Target, the PTS system fructose IIA component from Anaerococcus: MANAVIATSHASLASGVYSAVKMIAGEFENLRIQEFKENDNLDEFDKKLKENYKSLKDYENVIVLADLAGGTPFNRAVMTLGDLPNVRVIAGLNFASLYQALNSCGNLDDSVEEIINIGKESVIQYKNEKEIEDDNFEDGI

Starting design, a 71-residue minibinder with three helices: MAEDMTAEEAEEIQNRLILELRAARRRVAREGATPESLRRIEELRRRRLKYLILYFALRMGDTAVFERMYP

Predicted structure:
């Protein structure tokens, strides 16, 4: 069974990233987007987080994927949902981490590790064939 | 050879590699890391990223840059 995802961010970052995922990989029913905007009330934000979580009751697990560790969306998700046994809260929302989260299934801790790893690994510099060979050669010494 | 692959095939390979990675990491957790087990995990991670990038390139209909990255 696929995991559910709450993508949460300052401003329109979550919907912006999802718009790119949707363009490439299509729509996902297992997603809720929650954005923190200027003048948002924290109690109302928390209430909406709980409503989004409850709306995903048909899924076994929920992954909250926030834009920034220590930011408001991340902090409120930790405070309101972070102690639930079927919830994990991750920071580092980008294209690859969102794509992986939306497609994740099975063991929740394995899923989280996979999401975090691809989110980091997808941040790459273009390298040509020559640069790849040099990296491998140095390791061989 | 990457040009001959469909996006669906690239996605299937990526998903298979995710399962292999899960199994390899669980083995290390049970038995401890060795140089060989760490090299296998690193190779699987590199291949998983390769096929994710290929999936995106195939969905967008242009693999030319992918081919330069992964000849």
């Amino acid at each position: 069974m696929a995991n559910a995802v709450i993508a949460t961010s300052h401003a329109s970052l979550a919907s912006g990233v999802y718009s790119a995922v949707k363009m490439i990989a299509g729509e996902f029913e297992n997603l809720r987007i929650q954005e923190f905007k200027e003048n948002d009330n924290l109690d109302e934000f928390d209430k909406k987080l709980k409503e989004n979580y409850k709306s995903l009751k048909d899924y076994e697990n929920v992954i909250v994927l926030a834009d920034l560790a220590g930011g408001t969306p991340f902090n409120r998700a930790v405070m309101t949902l972070g102690d639930l046994p079927n919830v994990r809260v991750i920071a580092g929302l980008n294209f690859a981490s969102l794509y992986q989260a939306l497609n994740s299934c099975g063991n929740l801790d394995d899923s989280v590790e996979e999401i975090i790893n691809i989110g980091k690994e997808s941040v790459i510099q273009y390298k040509n064939e020559k640069e790849i060979e040099d990296d491998n050669f140095e390791d061989g010494i | 050879m990457a040009e001959d692959m469909t996006a669906e095939e690239a996605e299937e390979i990526q998903n298979r590699l995710i399962l292999e990675l899960r199994a390899a990491r669980r083995r290390v957790a049970r038995e401890g890391a060795t140089p060989e087990s760490l090299r296998r995990i690193e190779e699987l991670r590199r291949r998983r990223l390769k096929y994710l990038i290929l999936y995106f390139a195939l969905r967008m209909g242009d693999t030319a840059v992918f081919e330069r990255m992964y000849p």

The site on the target combined a largely nonpolar patch (I24, F95, A96, Y99, I118), an acidic stretch (D110, E113, E114, E121) and a loop around Y126. All structures and binding effects described here were computed, and none was measured. Each trial edited the binder and was compared with the best design so far, called the reference.

Trial 1 applied R25N+R45I+M60R to the starting design. R25 and R45 had formed salt bridges with target E113 and E121, respectively, and M60 had rested against target I24. Predicted binding was weaker. The variant could not be placed reliably on the target. Removing positive charges beside the acidic stretch, or adding one beside a nonpolar residue, may have been responsible.

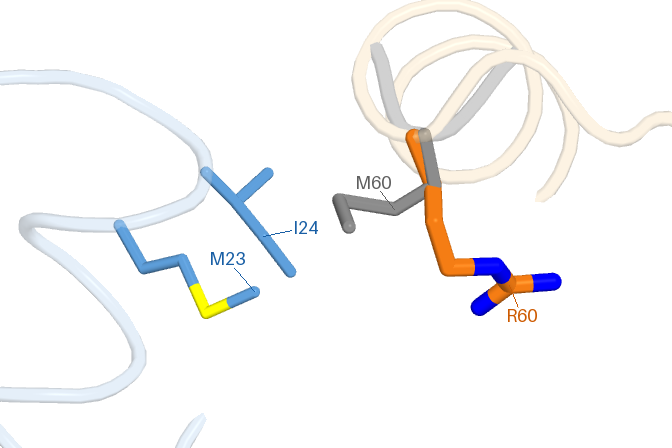
M60R near target M23 and I24, overlaid on the reference pose, with the old side chain gray, the new one orange and target residues blue. Throughout, dashed lines are the polar contacts of just the one model drawn; some don't hold up in repeat predictions, and the text doesn't count them.

Trial 2 made R45N+Y55N+F56I. R45 had paired with target E121, Y55 had lain against target Y99, and F56 against target I24 and F95. The result was a poorer predicted binder. Its position was uncertain, but losing aromatic cover over the nonpolar patch and losing the salt bridge were both plausible causes.

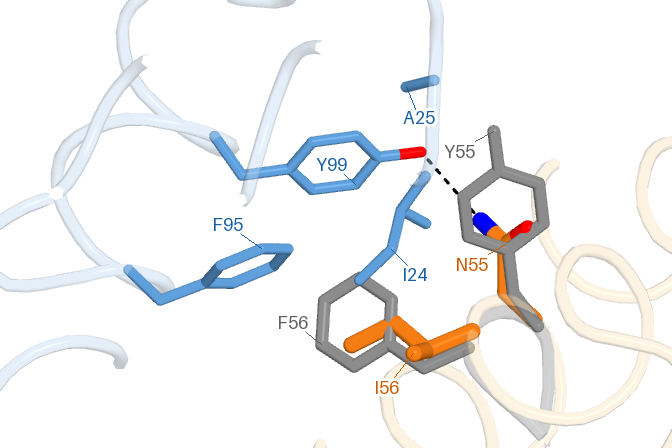
F56I and Y55N with target I24, A25, F95 and Y99.

Trial 3 tested Q14D, at a helix 1 glutamine that had only grazed target Y99 and Q100. The edit was computed to be unfavorable in this background. No dependable pose emerged, and the glutamine's marginal contacts did not explain the loss.

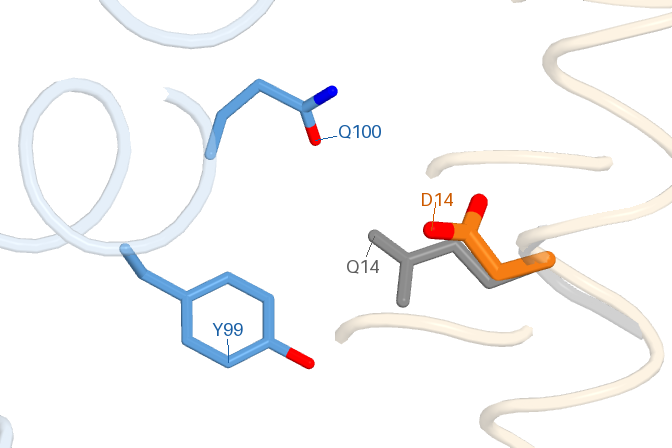
Q14D near target Y99 and Q100, overlaid on the reference pose.

Trial 4 combined R22K+R68Y+M69E. R22 had formed salt bridges with target D110 and E114 and a hydrogen bond to the target C105 backbone. R68 had hydrogen-bonded to target Y126, which M69 also touched. Predicted binding weakened, and the new contacts were unresolved. Lysine may not have reproduced arginine's spread of polar contacts, or the helix 3 edits may have loosened the hold on the target loop.

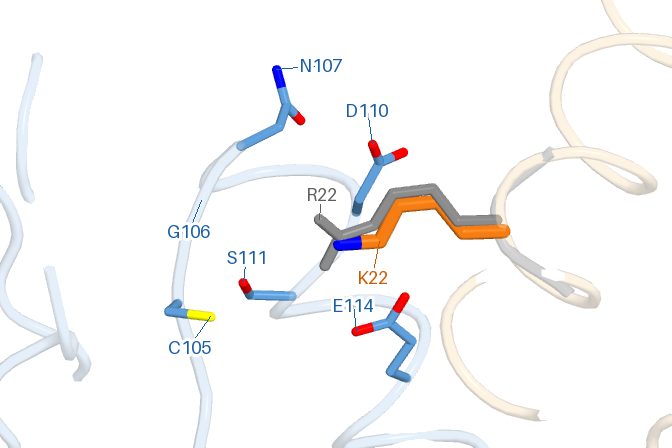
R22K near target C105, D110 and E114, overlaid on the reference pose.

In trial 5, the edits were E11G+I18M+R48Q. E11 had hydrogen-bonded to target Y99, I18 had leaned on target E114, and R48 had hydrogen-bonded to target Q100 while touching target I118. This was a poorer predicted binder, with no settled placement. Glycine might have destabilized helix 1, or glutamine might have lacked the reach of R48.

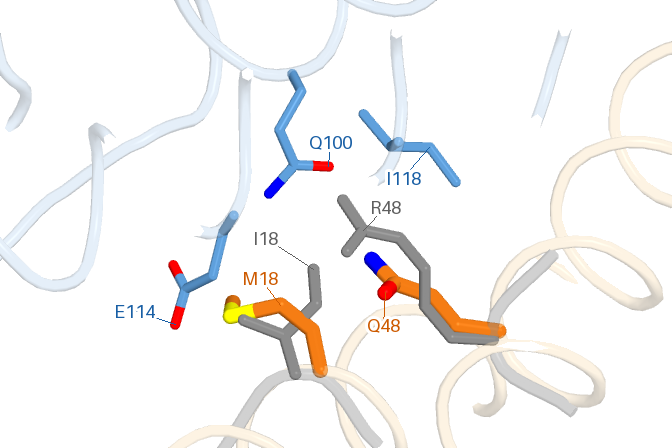
R48Q and I18M with target Q100, E114 and I118.

Trial 6 made I18Q alone, replacing the isoleucine that lay against target E114. Predicted binding was about the same, so the edit was not kept. Q18 retained that contact and added a hydrogen bond to it, while R25 lost target E113 and F56 lost target I24. The gain and losses may have offset each other.

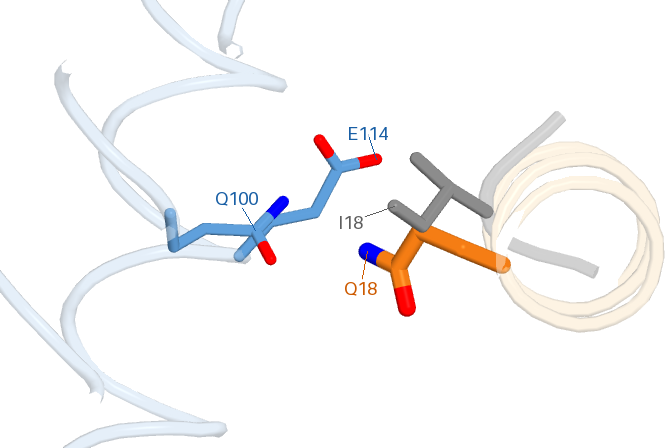
I18Q with target Q100 and E114.

Trial 7 introduced L49V+L52M+M60W along helix 2. L49 had contacted target E121, L52 target Y99 and I118, and M60 target I24. The combination was computed to be unfavorable and gave no trustworthy pose. The side chains all stayed hydrophobic, which suggested a problem of size or shape, though no single edit could be blamed.

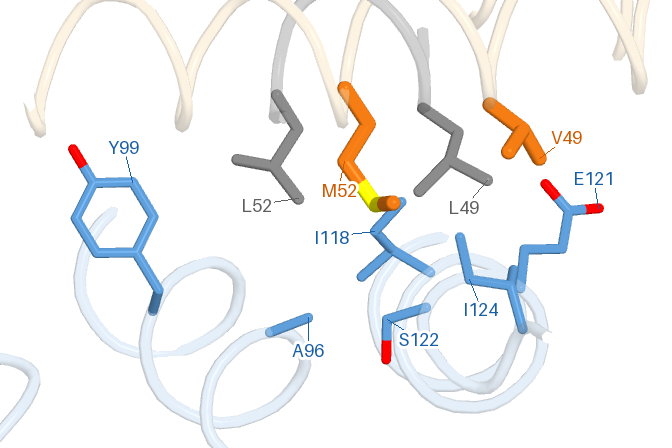
L52M and L49V with target A96, Y99, I118 and E121.

Trial 8 tested L52I, changing only the leucine that sat against target Y99 and I118. Predicted binding was weaker, and the binder's placement was unclear. Since the two residues are isomers, isoleucine's branch next to the backbone probably fitted this helical position less well.

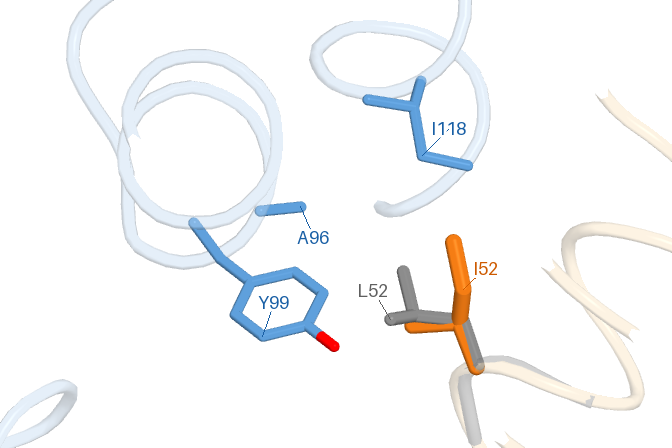
L52I with target A96, Y99 and I118.

Trial 9 made R22F+L49F+R59F+P71T. R22 had engaged target C105, D110 and E114, and R59 had hydrogen-bonded to the target I24 backbone. L49 and P71 had touched target E121 and E129, respectively. The variant was a poorer predicted binder whose contacts could not be assigned. Phenylalanine cannot supply either arginine's polar interactions, which was one likely cost.

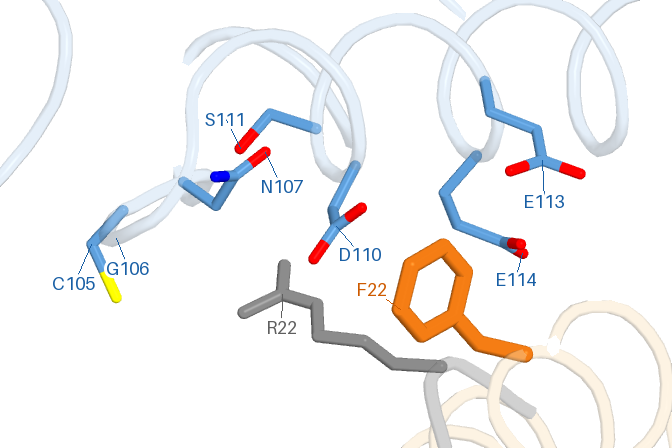
R22F with target C105, D110, E113 and E114.

Trial 10 was R25K, at the arginine that had formed a salt bridge with target E113. Predicted binding was essentially unchanged, and the reference stayed. K25 preserved the bridge and the packing, although F56 lost contact with target I24. Either positive side chain appeared to serve here.

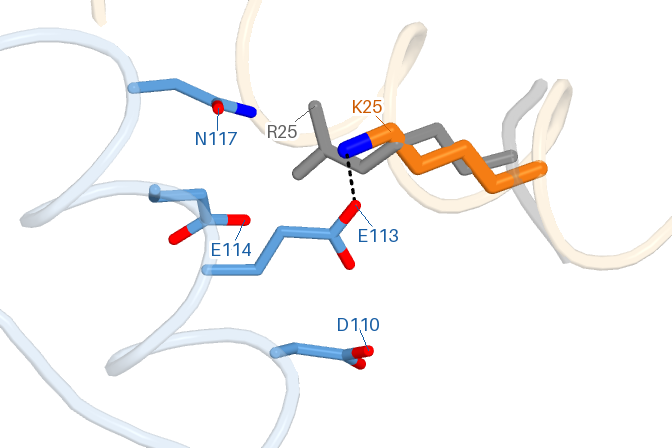
R25K with target D110, E113, E114 and N117.

Trial 11 made R59K, where arginine had lain against target I24 and hydrogen-bonded to its backbone. The edit was computed to be roughly neutral and was not adopted. K59 kept the packing without the hydrogen bond, suggesting that the bond contributed little.

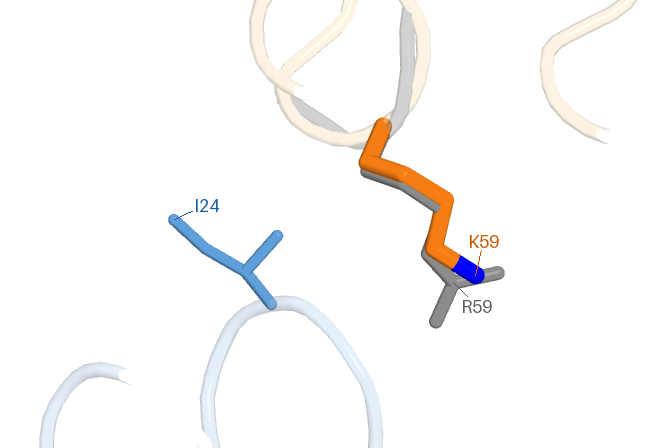
R59K with target I24.

Trial 12 combined N15Q+L52F+M60I. N15 had made no steady contact, L52 had touched target Y99 and I118, and M60 target I24. This was a better predicted binder and became the reference. F52 packed against target A96 and I118, I60 stayed on target I24, and Q15 remained free of the target. F56 gained target Y99 and R48 bridged to target E114, while R22 lost its bridge to that glutamate and R25 lost target E113. Fuller coverage of the nonpolar patch by F52 was a plausible reason, but that edit was not isolated.

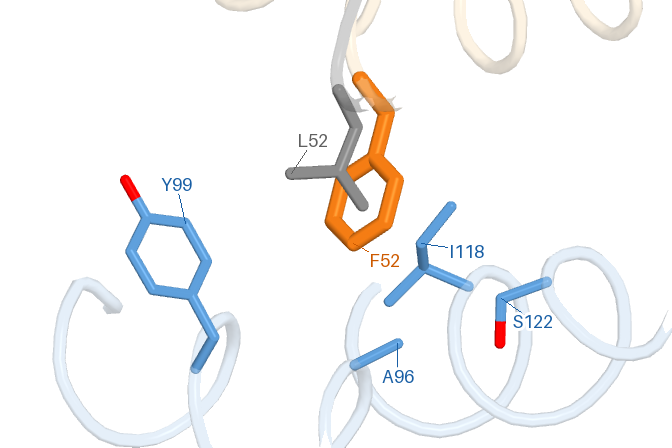
L52F with target A96, Y99, I118 and S122.

Trial 13 tested Y70F in the binder's terminal loop, where the tyrosine had no lasting contact with the target. Predicted binding was stronger, and the edit was carried forward. F70 made no steady contact either, so the interface did not explain why removing the hydroxyl helped.

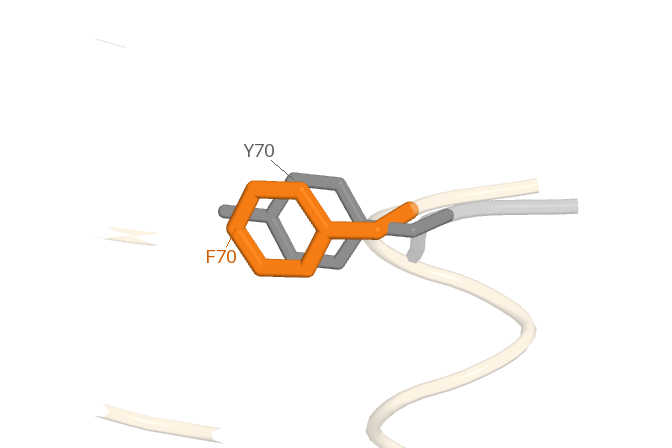
Y70F, with no target residue close enough to be drawn.

Trial 14 introduced I18E+L49R+I60L+P71A. I18, I60 and P71 had rested on target E114, I24 and E129, respectively, while L49 had only brushed target I118, E121, S122 and I124. Predicted binding was far weaker, and the edits were dropped. No reliable pose was available. Repulsion between E18 and the acidic stretch was one possible cause, since neutral glutamine had been tolerated there.

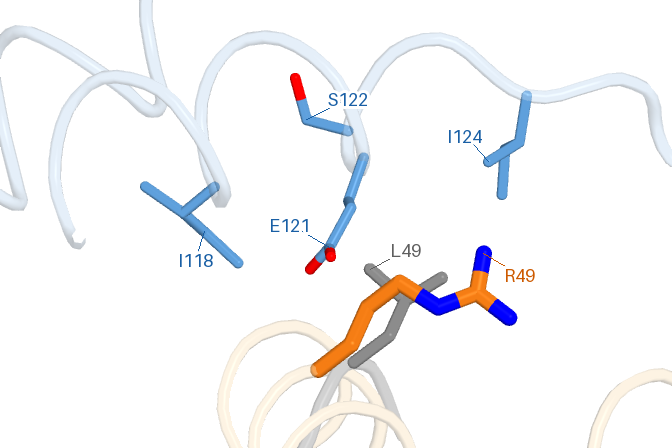
L49R with target I118, E121, S122 and I124.

Trial 15 made E11Q+L38E+I53L+A64G. In the reference, E11 had only skimmed target Y99, as had I53 target I124, and neither L38 nor A64 had a steady partner on the target. The set was computed to be favorable and became the reference. Q11 hydrogen-bonded to target Y99, while the other edited positions stayed peripheral. L49 gained packing against target E121, R68 against target N128, and M69 against target I124. The neutral amide or a closer seating of helix 3 may have helped, but the edits' effects could not be separated.

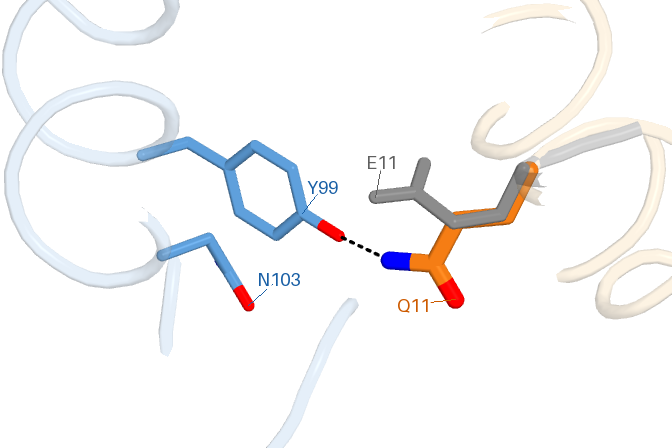
E11Q with target Y99 and N103.

Trial 16 combined F52Y+Y55N+R59Y+R68Y. F52 had contacted target A96, Y99 and I118, and Y55 had also met target Y99. R59 had hydrogen-bonded to the target I24 backbone, while R68 had touched target N128 and shared a backbone hydrogen bond with target E129. The variant was a far poorer predicted binder and was discarded. Its pose was undetermined. Putting a hydroxyl into the nonpolar patch while removing the ring at position 55 may have disrupted the central packing.

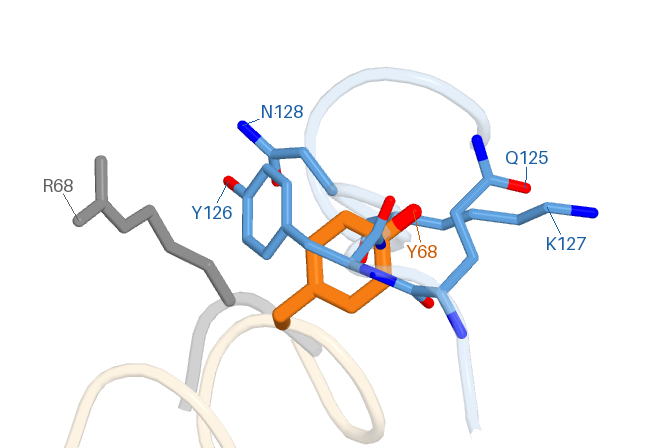
R68Y near target Q125, Y126, K127 and N128, overlaid on the reference pose.

Trial 17 returned to Q14D, with the glutamine now making only glancing contact with target Q100. Predicted binding was stronger, and the edit was kept. D14 had no steady target contact. R22 gained a hydrogen bond to the target C105 backbone but lost its bridge to target D110, and I18 lost target E114. Target E113 gained packing from R25 and a salt bridge from R45. The benefit may have come indirectly through these arginines, though the contacts did not establish why the outcome differed from trial 3.

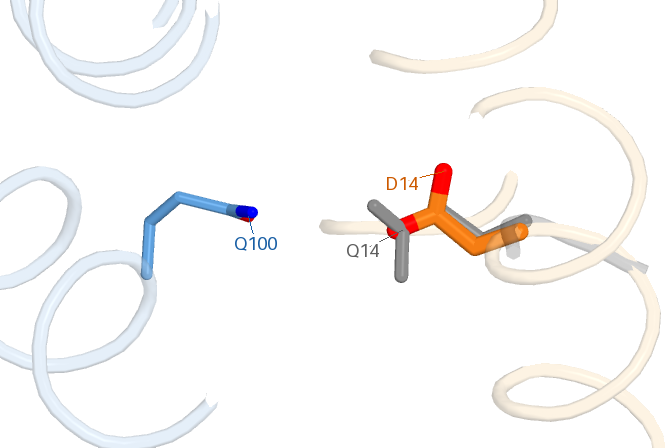
Q14D with target Q100.

The best design overall carried E11Q+Q14D+N15Q+L38E+L52F+I53L+M60I+A64G+Y70F. It was a far better predicted binder than the starting design, with a confidently modelled interface.

Final sequence: MAEDMTAEEAQEIDQRLILELRAARRRVAREGATPESERRIEELRRRRLKYFLLYFALRIGDTGVFERMFP

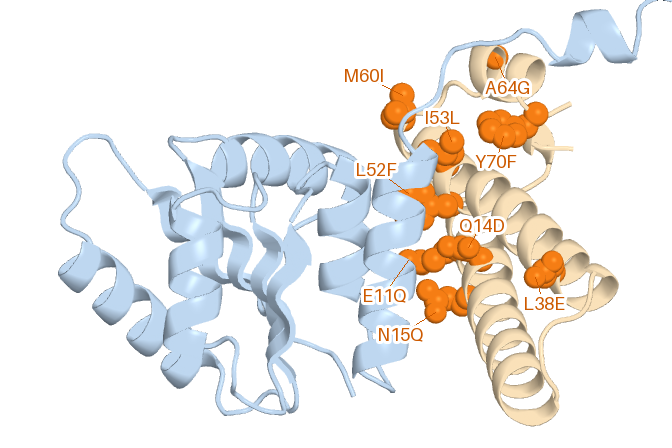
The final complex, with the target pale blue, the binder pale orange and side chains that differ from the start as orange spheres.

Taken together, the predictions favored an aromatic, hydrophobic face on binder helix 2: F52 against target A96, Y99 and I118, Y55 against target Y99, F56 across target I24, F95 and Y99, and I60 against target I24. Beside it, they favored positive side chains at binder positions 22, 25 and 45, facing the acidic stretch, and hydrogen-bonding side chains at 11 and 48 for target Y99 and Q100. Lysine was tolerated at 25 and 59, as was glutamine at 18. At the far end, nonpolar V65 and M69 and a hydrogen bond from R68 held target Y126, while P71 rested on target E129 and K130.

The predictions disfavored isoleucine at binder position 52. They also disfavored combinations that removed the rings at 55 or 56, replaced interface arginines with uncharged residues, or put an acid at 18, although those edits were never tested alone. Positions with little direct contact, such as 14 and 70, also mattered to predicted binding, and an edit rejected in one background could be favored in another.